A nanobody against a cupin domain protein

The surface covered by this nanobody is a patch of β-strands and loops, with a little helix, on a cupin domain-containing protein from Gammaproteobacteria. It mixes aromatic and aliphatic side chains with polar and charged ones.

Target sequence: PLTQIFTNEAGNSSSQPLIRRNEQAEWRDPETGYIRRTVSPSNLKLPFQIVEIEFPPHSRITYETNESSRVVQQQLWVVEGKIEIQLGETSYALGQGDCLAMQLDQPVIYSNHSAQVARYILVVSNQLVPALKESL

Starting nanobody: EVQLVESGGGLVQAGESLRLSCAASGSLTSTYIWGWYRQPPGKQREGVAAILPEGLTRYAESVKGRFAISKANAKNTVYLQMNSLRPEDTAVYYCKVLNGTTDYWGQGTQVTVSS

The two are predicted to dock like this:
């Protein structure tokens, strides 16, 4: 303990394909308290990222987007509870096991109307793709 | 190790605009999250705006439509454009970045809005 020659943690963490649960960043939304955990290794250039959300009961979040000719694609897979997703003027009610594919090109509202936590997985493209309204 | 430096605060009159900047020194991962927070006099720190890696933004209801968060990835900098300022927007404004498992905070910049 007084004399050490071991430097374990930092020696091989970058570029590794494995990320342990305790190395995954968690972000708490300051208004609602929902928790966003980045599951995928952040130091690799992966085509997709996996994110887990823990969404509190009786909570609502609105996200806005920047306009772009290229947009992020996302799939949302519910593993526990229920969540309602409003994309523009269309609402989707998802329960356990449901999956919604969506583009992040318009405002989106997430609502958990239930008394139970909703947990869902996001698969988010790291590559921008052309928006659906392609010209030519 | 990341250090954050805020700038752009000051004294303005109600209805005017300010633009805050927060520059990060050091290395950021590819999936970091920026946030702006504020602490009004005698109150607890509260969230103002956030921008996610995928470009989604969110705002506190009290500032929605008046404030806009943006980022310049090439400069590792986040901005808060504050329009139509009100006396209740008076606060110390802090930027935060979540990088890896660590939250980094700036030291804060004072914004004072007089009527």
């Amino acid at each position: 303990p007084l004399t050490q020659i071991f430097t374990n943690e930092a020696g091989n963490s970058s570029s590794q394909p494995l990320i342990r649960r305790n190395e995954q960043a968690e972000w708490r939304d300051p208004e609602t308290g929902y928790i966003r955990r980045t599951v995928s290794p952040s130091n690799l250039k992966l085509p997709f990222q996996i994110v887990e959300i823990e969404f509190p009961p009786h909570s609502r979040i609105t996200y806005e987007t920047n306009e772009s000719s290229r947009v992020v694609q996302q799939q949302l897979w519910v593993v526990e509870g229920k969540i309602e997703i409003q994309l523009g003027e269309t609402s989707y009610a998802l329960g356990q096991g449901d999956c919604l594919a969506m583009q992040l090109d318009q405002p989106v509202i997430y609502s958990n109307h239930s008394a139970q936590v909703a947990r869902y997985i996001l698969v988010v493209s790291n590559q921008l793709v052309p928006a659906l309204k392609e010209s030519l | 190790e990341v250090q954050l430096v805020e700038s752009g605060g000051g004294l303005v009159q109600a209805g005017e605009s300010l633009r805050l900047s927060c520059a990060a020194s050091g290395s950021l991962t590819s999936t970091y999250i920026w946030g702006w927070y504020r602490q009004p006099p005698g109150k607890q720190r509260e969230g103002v705006a956030a921008i996610l890696p995928e470009g989604l933004t969110r705002y506190a209801e009290s500032v929605k439509g008046r404030f806009a968060i943006s980022k310049a990835n090439a400069k590792n900098t986040v901005y808060l454009q504050m329009n139509s300022l009100r006396p209740e927007d008076t606060a110390v404004y802090y930027c935060k970045v979540l990088n890896g498992t660590t939250d980094y905070w700036g030291q804060g910049t004072q914004v004072t809005v007089s009527s």

Residues are numbered sequentially along each chain, not by an antibody scheme. Of the binder's three recognition loops, CDR1 lies by target Ser42, CDR2 by target Arg36, Tyr63 and Glu64, and CDR3 by target Glu23 to Trp27. All structures, and all verdicts on binding, come from computation rather than measurement. Each mutant is made from the running best, initially the starting nanobody.

1. The L52V variant is predicted to engage the target less strongly than the running best. In CDR2, Leu52 rests against target Tyr63, whereas valine only grazes target Arg36, and binder Arg58 also stops packing against target Asp29. The shorter side chain probably cannot reach the tyrosine ring. Leucine stays.

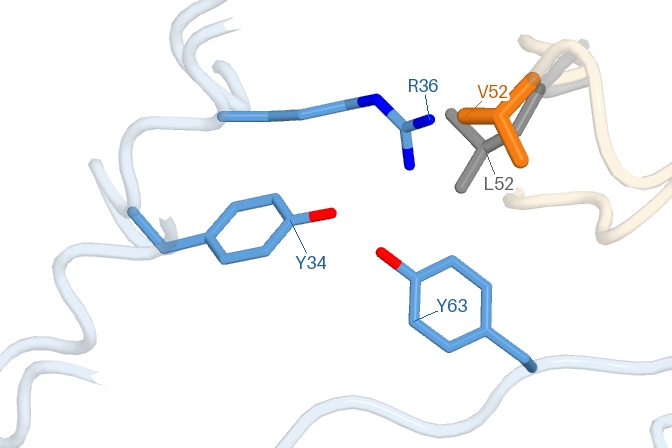
The L52V site, with the old side chain in gray, the new one in orange, and target Tyr34, Arg36 and Tyr63 in blue. Throughout, dashed lines are the polar contacts of just the one model drawn; some don't hold up in repeat predictions, and the text doesn't count them.

2. With S30D, in CDR1, the binder is expected to associate about as readily as the running best. Ser30 donates a hydrogen bond to the backbone of target Ser42, while aspartate merely brushes target Asn126. That bond appears dispensable, but the substitution is not kept.

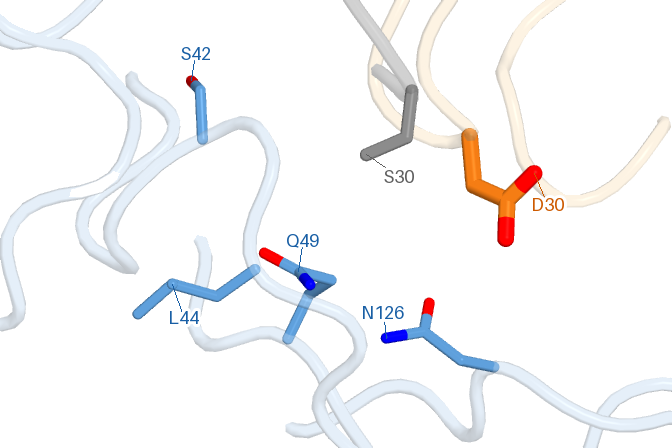
S30D beside target Ser42, Leu44, Gln49 and Asn126.

3. The model suggests that L98W leaves affinity roughly where it was. Leu98 of CDR3 lies on target Ala25 and Trp27, and tryptophan adds Glu26 between them. Losses elsewhere may offset this, as binder Thr31, Ala50 and Glu54 part from target Gln49, Trp27 and Val72, respectively. Leucine is retained.

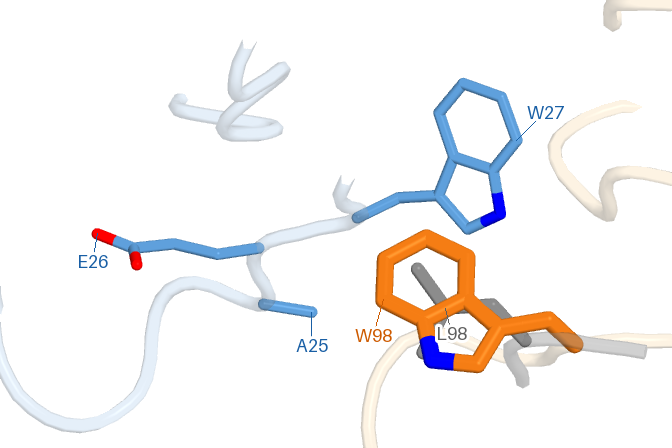
L98W with target Ala25, Glu26 and Trp27.

4. The double mutant T31A/T101H is predicted to engage the target about as strongly as the running best. In CDR1, alanine keeps only a trace of threonine's packing against target Thr38, Ser42 and Gln49. In CDR3, histidine preserves the contact with target Glu23 and adds a hydrogen bond to its backbone. The effects may cancel, or both may be small. Neither substitution is carried forward.

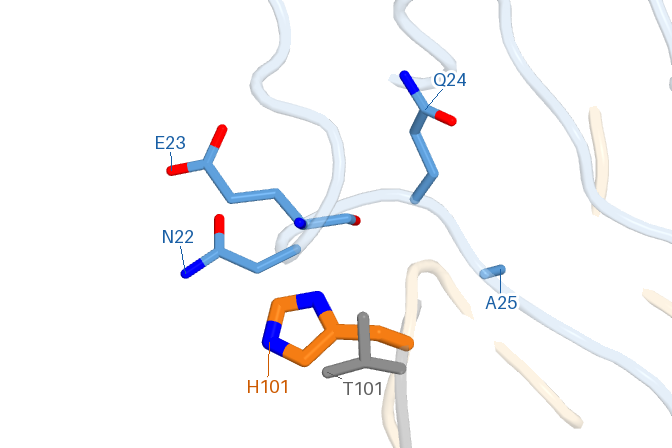
T101H alongside target Asn22, Glu23, Gln24 and Ala25.

5. L56W gives a binder computed to associate less readily than the running best. Like the original CDR2 leucine, tryptophan touches target Tyr63 and Leu104, and it extends to target Val108. However, binder Leu52 and Arg58 lose their packing against target Tyr63 and Asp29, respectively, suggesting that the bulky ring unsettles its neighbours. It is set aside.

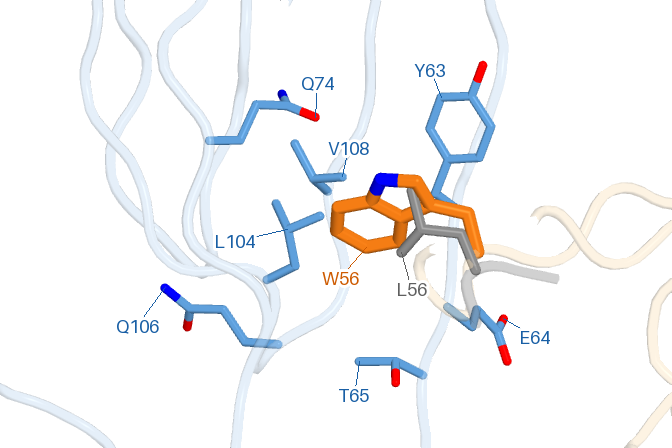
L56W among target Tyr63, Leu104 and Val108.

6. In the model, E54L leaves affinity essentially unchanged. Glu54 of CDR2 forms a salt bridge with target Arg36 and lies against target Val72 and Leu104. Leucine instead contacts target Val72, Asn126 and Gln127. Binder Leu52 gains target Arg36, while CDR1 sheds some packing. New nonpolar contact may make up for the lost ion pair. Glutamate stays.

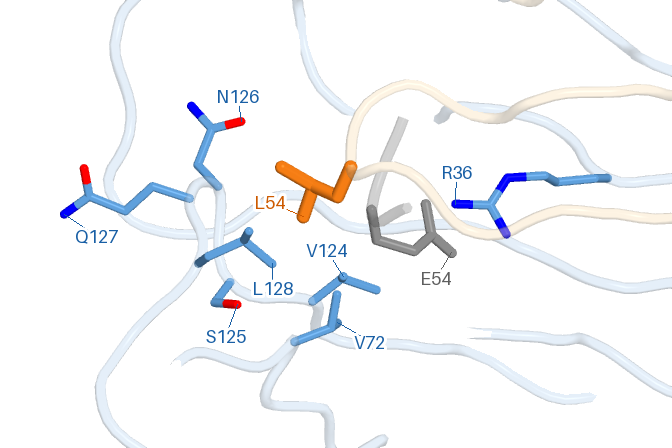
E54L with target Arg36, Val72, Asn126 and Gln127.

7. The L98R variant is predicted to bind less strongly than the running best. Arginine still touches target Trp27 and hydrogen-bonds to the backbone of target Glu26, but leaves the adjacent Ala25. Binder Leu56 gains target Val108, while binder Ala50, Glu54 and Arg58 lose packing. Since leucine and tryptophan both serve here, the site probably prefers a hydrophobic residue. Arginine is dropped.

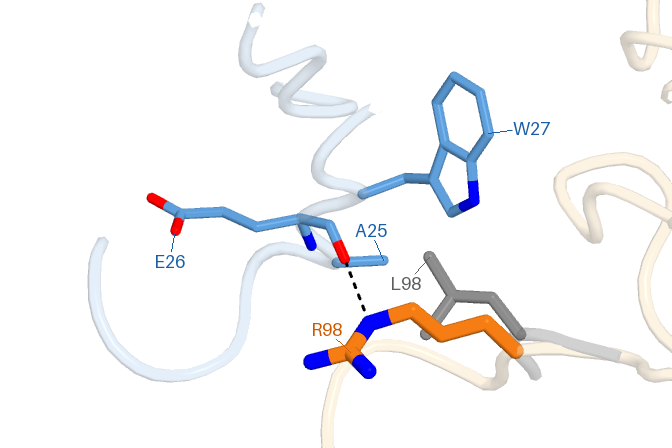
L98R beside target Ala25, Glu26 and Trp27.

8. With E54D, the binder is expected to associate far less readily than the running best. Aspartate retains the salt bridge to target Arg36 and the contacts with target Val72 and Leu104, but the nanobody shifts. Its Leu52 meets target Arg36, while its Ala50 and Thr101 leave target Trp27 and Glu23. Reaching the same partners with a shorter side chain plausibly pulls the binder out of register. The running best stands.

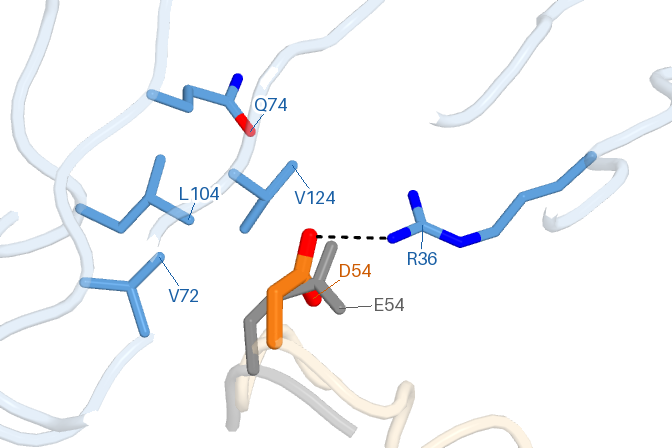
E54D with target Arg36, Val72 and Leu104.

9. The model suggests that L52P leaves affinity far lower than before. Leucine touches target Tyr63, but the proline mutant cannot be placed reliably, so its contacts offer no explanation. Proline has little reach and restricts the backbone, which might distort CDR2. It is discarded.

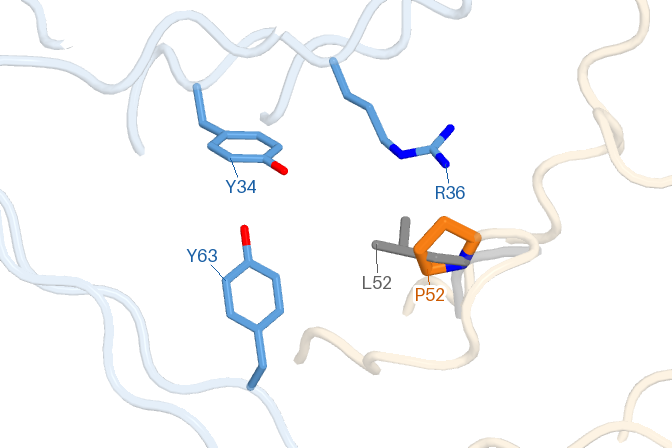
L52P near target Tyr34, Arg36 and Tyr63.

10. The R58T variant is predicted to engage the target more strongly than the running best. This CDR2 substitution gives up salt bridges to target Asp29 and Glu31, keeps the packing against target Ile61 and Tyr63, and adds a hydrogen bond to the backbone of target Thr62. Surface salt bridges often barely repay the cost of desolvating and ordering a long side chain, which may explain the advantage of compact threonine. R58T is carried forward.

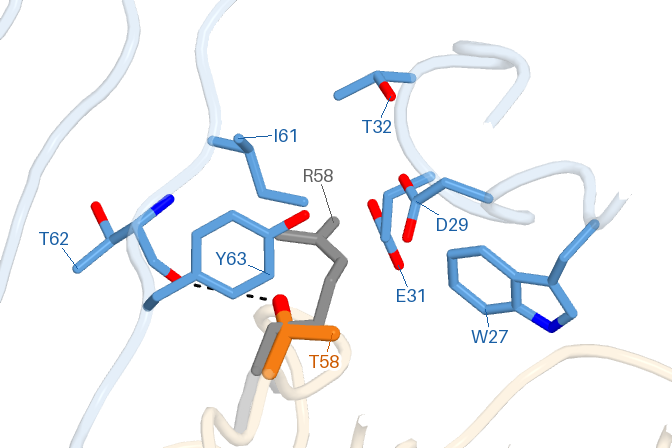
R58T with target Asp29, Glu31, Ile61, Thr62 and Tyr63.

11. Adding T31Y yields a binder computed to associate more readily than the running best. Thr31 at this stage touches target Thr38 and Ser42. Tyrosine also covers target Ser40 and Gln49 and hydrogen-bonds to target Asn126. Binder Ser30 gains hydrogen bonds to the backbone of target Ser42 and Leu44, and binder Glu54 reaches target Val124. The ring seems to fill space that threonine and alanine leave empty. T31Y joins R58T in the running best.

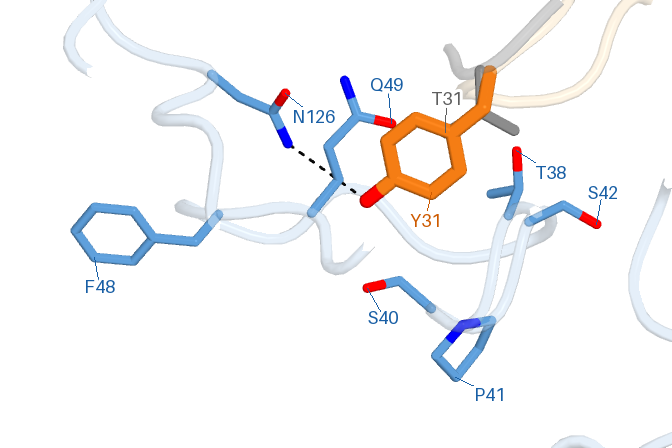
T31Y among target Thr38, Ser40, Ser42, Gln49 and Asn126.

12. According to the model, S30T leaves affinity about where it was. Threonine reproduces serine's hydrogen bonds to the backbone of target Ser42 and Leu44 and adds packing against the former. The extra methyl group apparently contributes little, and serine stays.

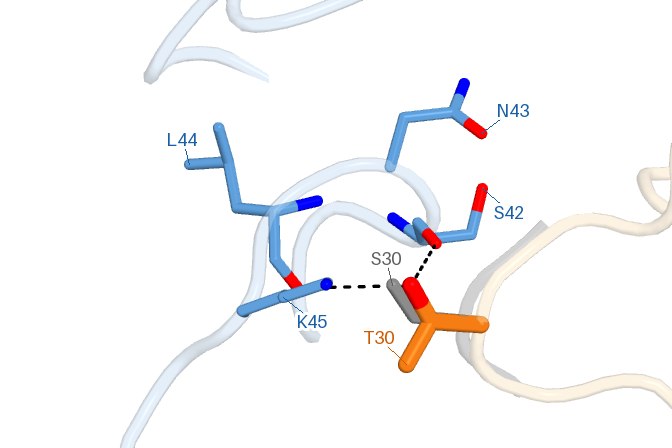
S30T beside target Ser42, Asn43, Leu44 and Lys45.

13. The E54A variant is predicted to engage the target far less strongly than the running best. Glu54 here pairs with target Arg36, hydrogen-bonds to target Gln49 and lies against target Val72, Leu104 and Val124. No dependable bound arrangement emerges with alanine. Given the earlier results with leucine and aspartate, adequate reach and packing may matter more than charge. Glutamate is retained.

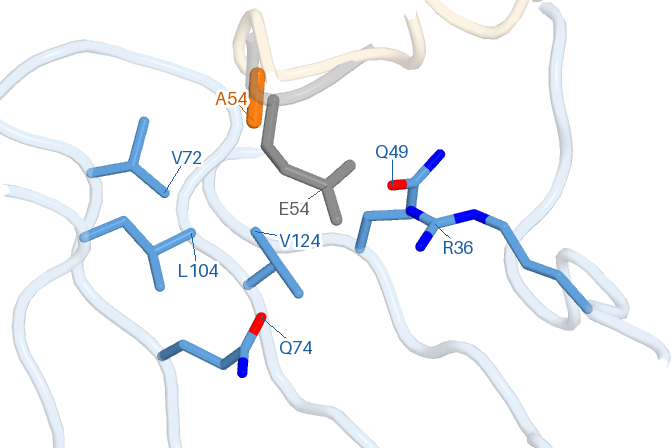
E54A with target Arg36, Gln49, Val72, Leu104 and Val124.

14. With L56K and T58I together, the binder is expected to associate far less readily than the running best. Lysine keeps leucine's contacts with target Tyr63 and Leu104 and hydrogen-bonds to target Gln74. Isoleucine stays on target Tyr63, exchanges target Ile61 for Trp27, and loses the bond to target Thr62. Binder Tyr31 gains target Pro41, but binder Leu52 leaves target Tyr63 and binder Ser30 loses a bond to target Ser42. A charge in nonpolar surroundings, the missing hydroxyl, or both could be responsible. Neither substitution is kept.

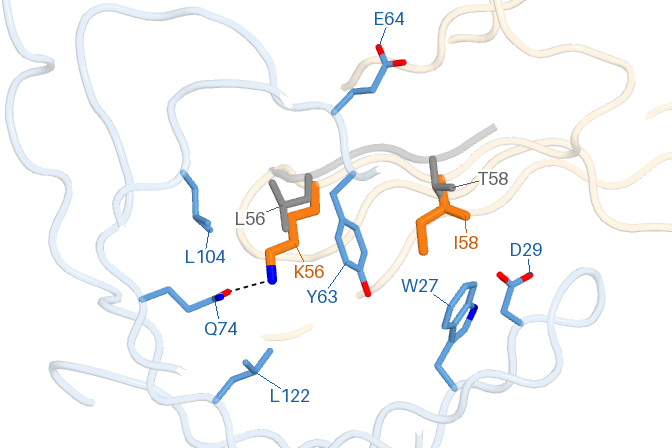
L56K and T58I with target Trp27, Tyr63, Gln74 and Leu104.

15. The model suggests that Y32A with L52F leaves affinity higher than before. Binder position 32, in CDR1, has no persistent target contact as either residue. Phe52 keeps leucine's current partners, target Arg36 and Tyr63, and adds target Trp27, although binder Ser30 loses its hydrogen bonds to the target backbone. A ring among aromatic and guanidinium groups is a plausible source of the gain, but neither substitution is tested alone. Both enter the running best.

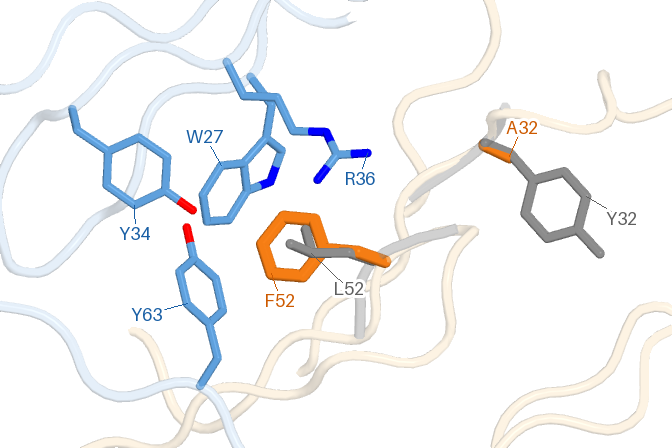
L52F and Y32A with target Trp27, Tyr34, Arg36 and Tyr63.

16. The Y31F/E54F variant is predicted to bind far less strongly than the running best. Phe31 keeps tyrosine's packing and adds target Pro41, but cannot hydrogen-bond to target Asn126. Phe54 gives up the salt bridge to target Arg36 and the contact with target Leu104, lying against target Gln49, Val72, Val124 and Asn126. Lost polar bonds or excess bulk may be the cause, and the two substitutions cannot be separated. Both are dropped.

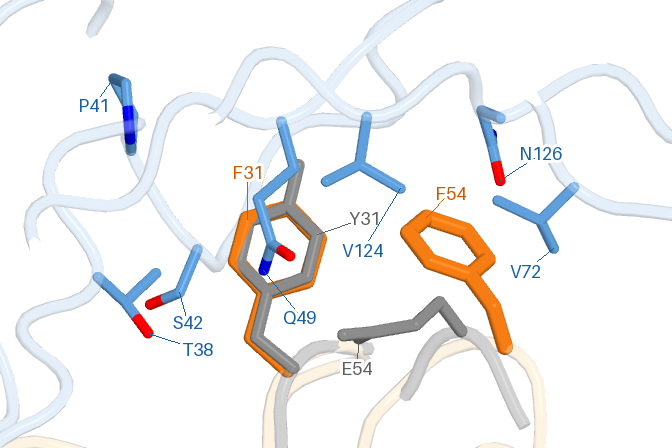
Y31F and E54F with target Pro41, Gln49, Val72, Val124 and Asn126.

The best design overall carries T31Y, Y32A, L52F and R58T, and is predicted to bind far better than the starting nanobody.

Its sequence: EVQLVESGGGLVQAGESLRLSCAASGSLTSYAIWGWYRQPPGKQREGVAAIFPEGLTTYAESVKGRFAISKANAKNTVYLQMNSLRPEDTAVYYCKVLNGTTDYWGQGTQVTVSS

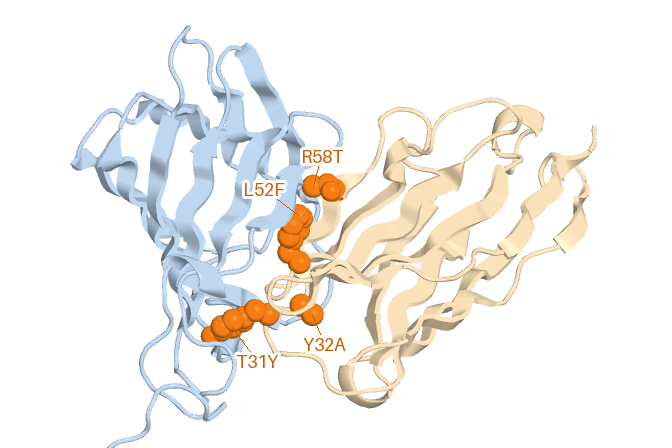
The whole final complex, with the target in pale blue, the binder in pale orange and the side chains that differ from the start as orange spheres.

The predictions favor an interface centred on the binder's CDR2. Phenylalanine at 52, tested only alongside Ala32, meets target Trp27, Arg36 and Tyr63. Leucine at 56 suits target Tyr63 and Leu104, and compact threonine at 58 suits target Ile61 and Tyr63. Binder position 54 appears to need a side chain of moderate reach: glutamate paired with target Arg36, although leucine does as well in the starting background. In CDR1, tyrosine at 31 supplies both a broad ring and a hydrogen bond to target Asn126.

Around this core, binder Thr57 hydrogen-bonds to the backbone of target Glu64, while binder Ile33, Ala50 and a hydrophobic residue at 98 gather around target Trp27. Binder position 30 is tolerant of the changes tried. The predictions argue against short side chains at binder positions 52 and 54, proline at 52, tryptophan at 56, arginine at 98, and the pairs L56K/T58I and Y31F/E54F. On this surface they seem to favor side chains of fitting length and shape over additional charge.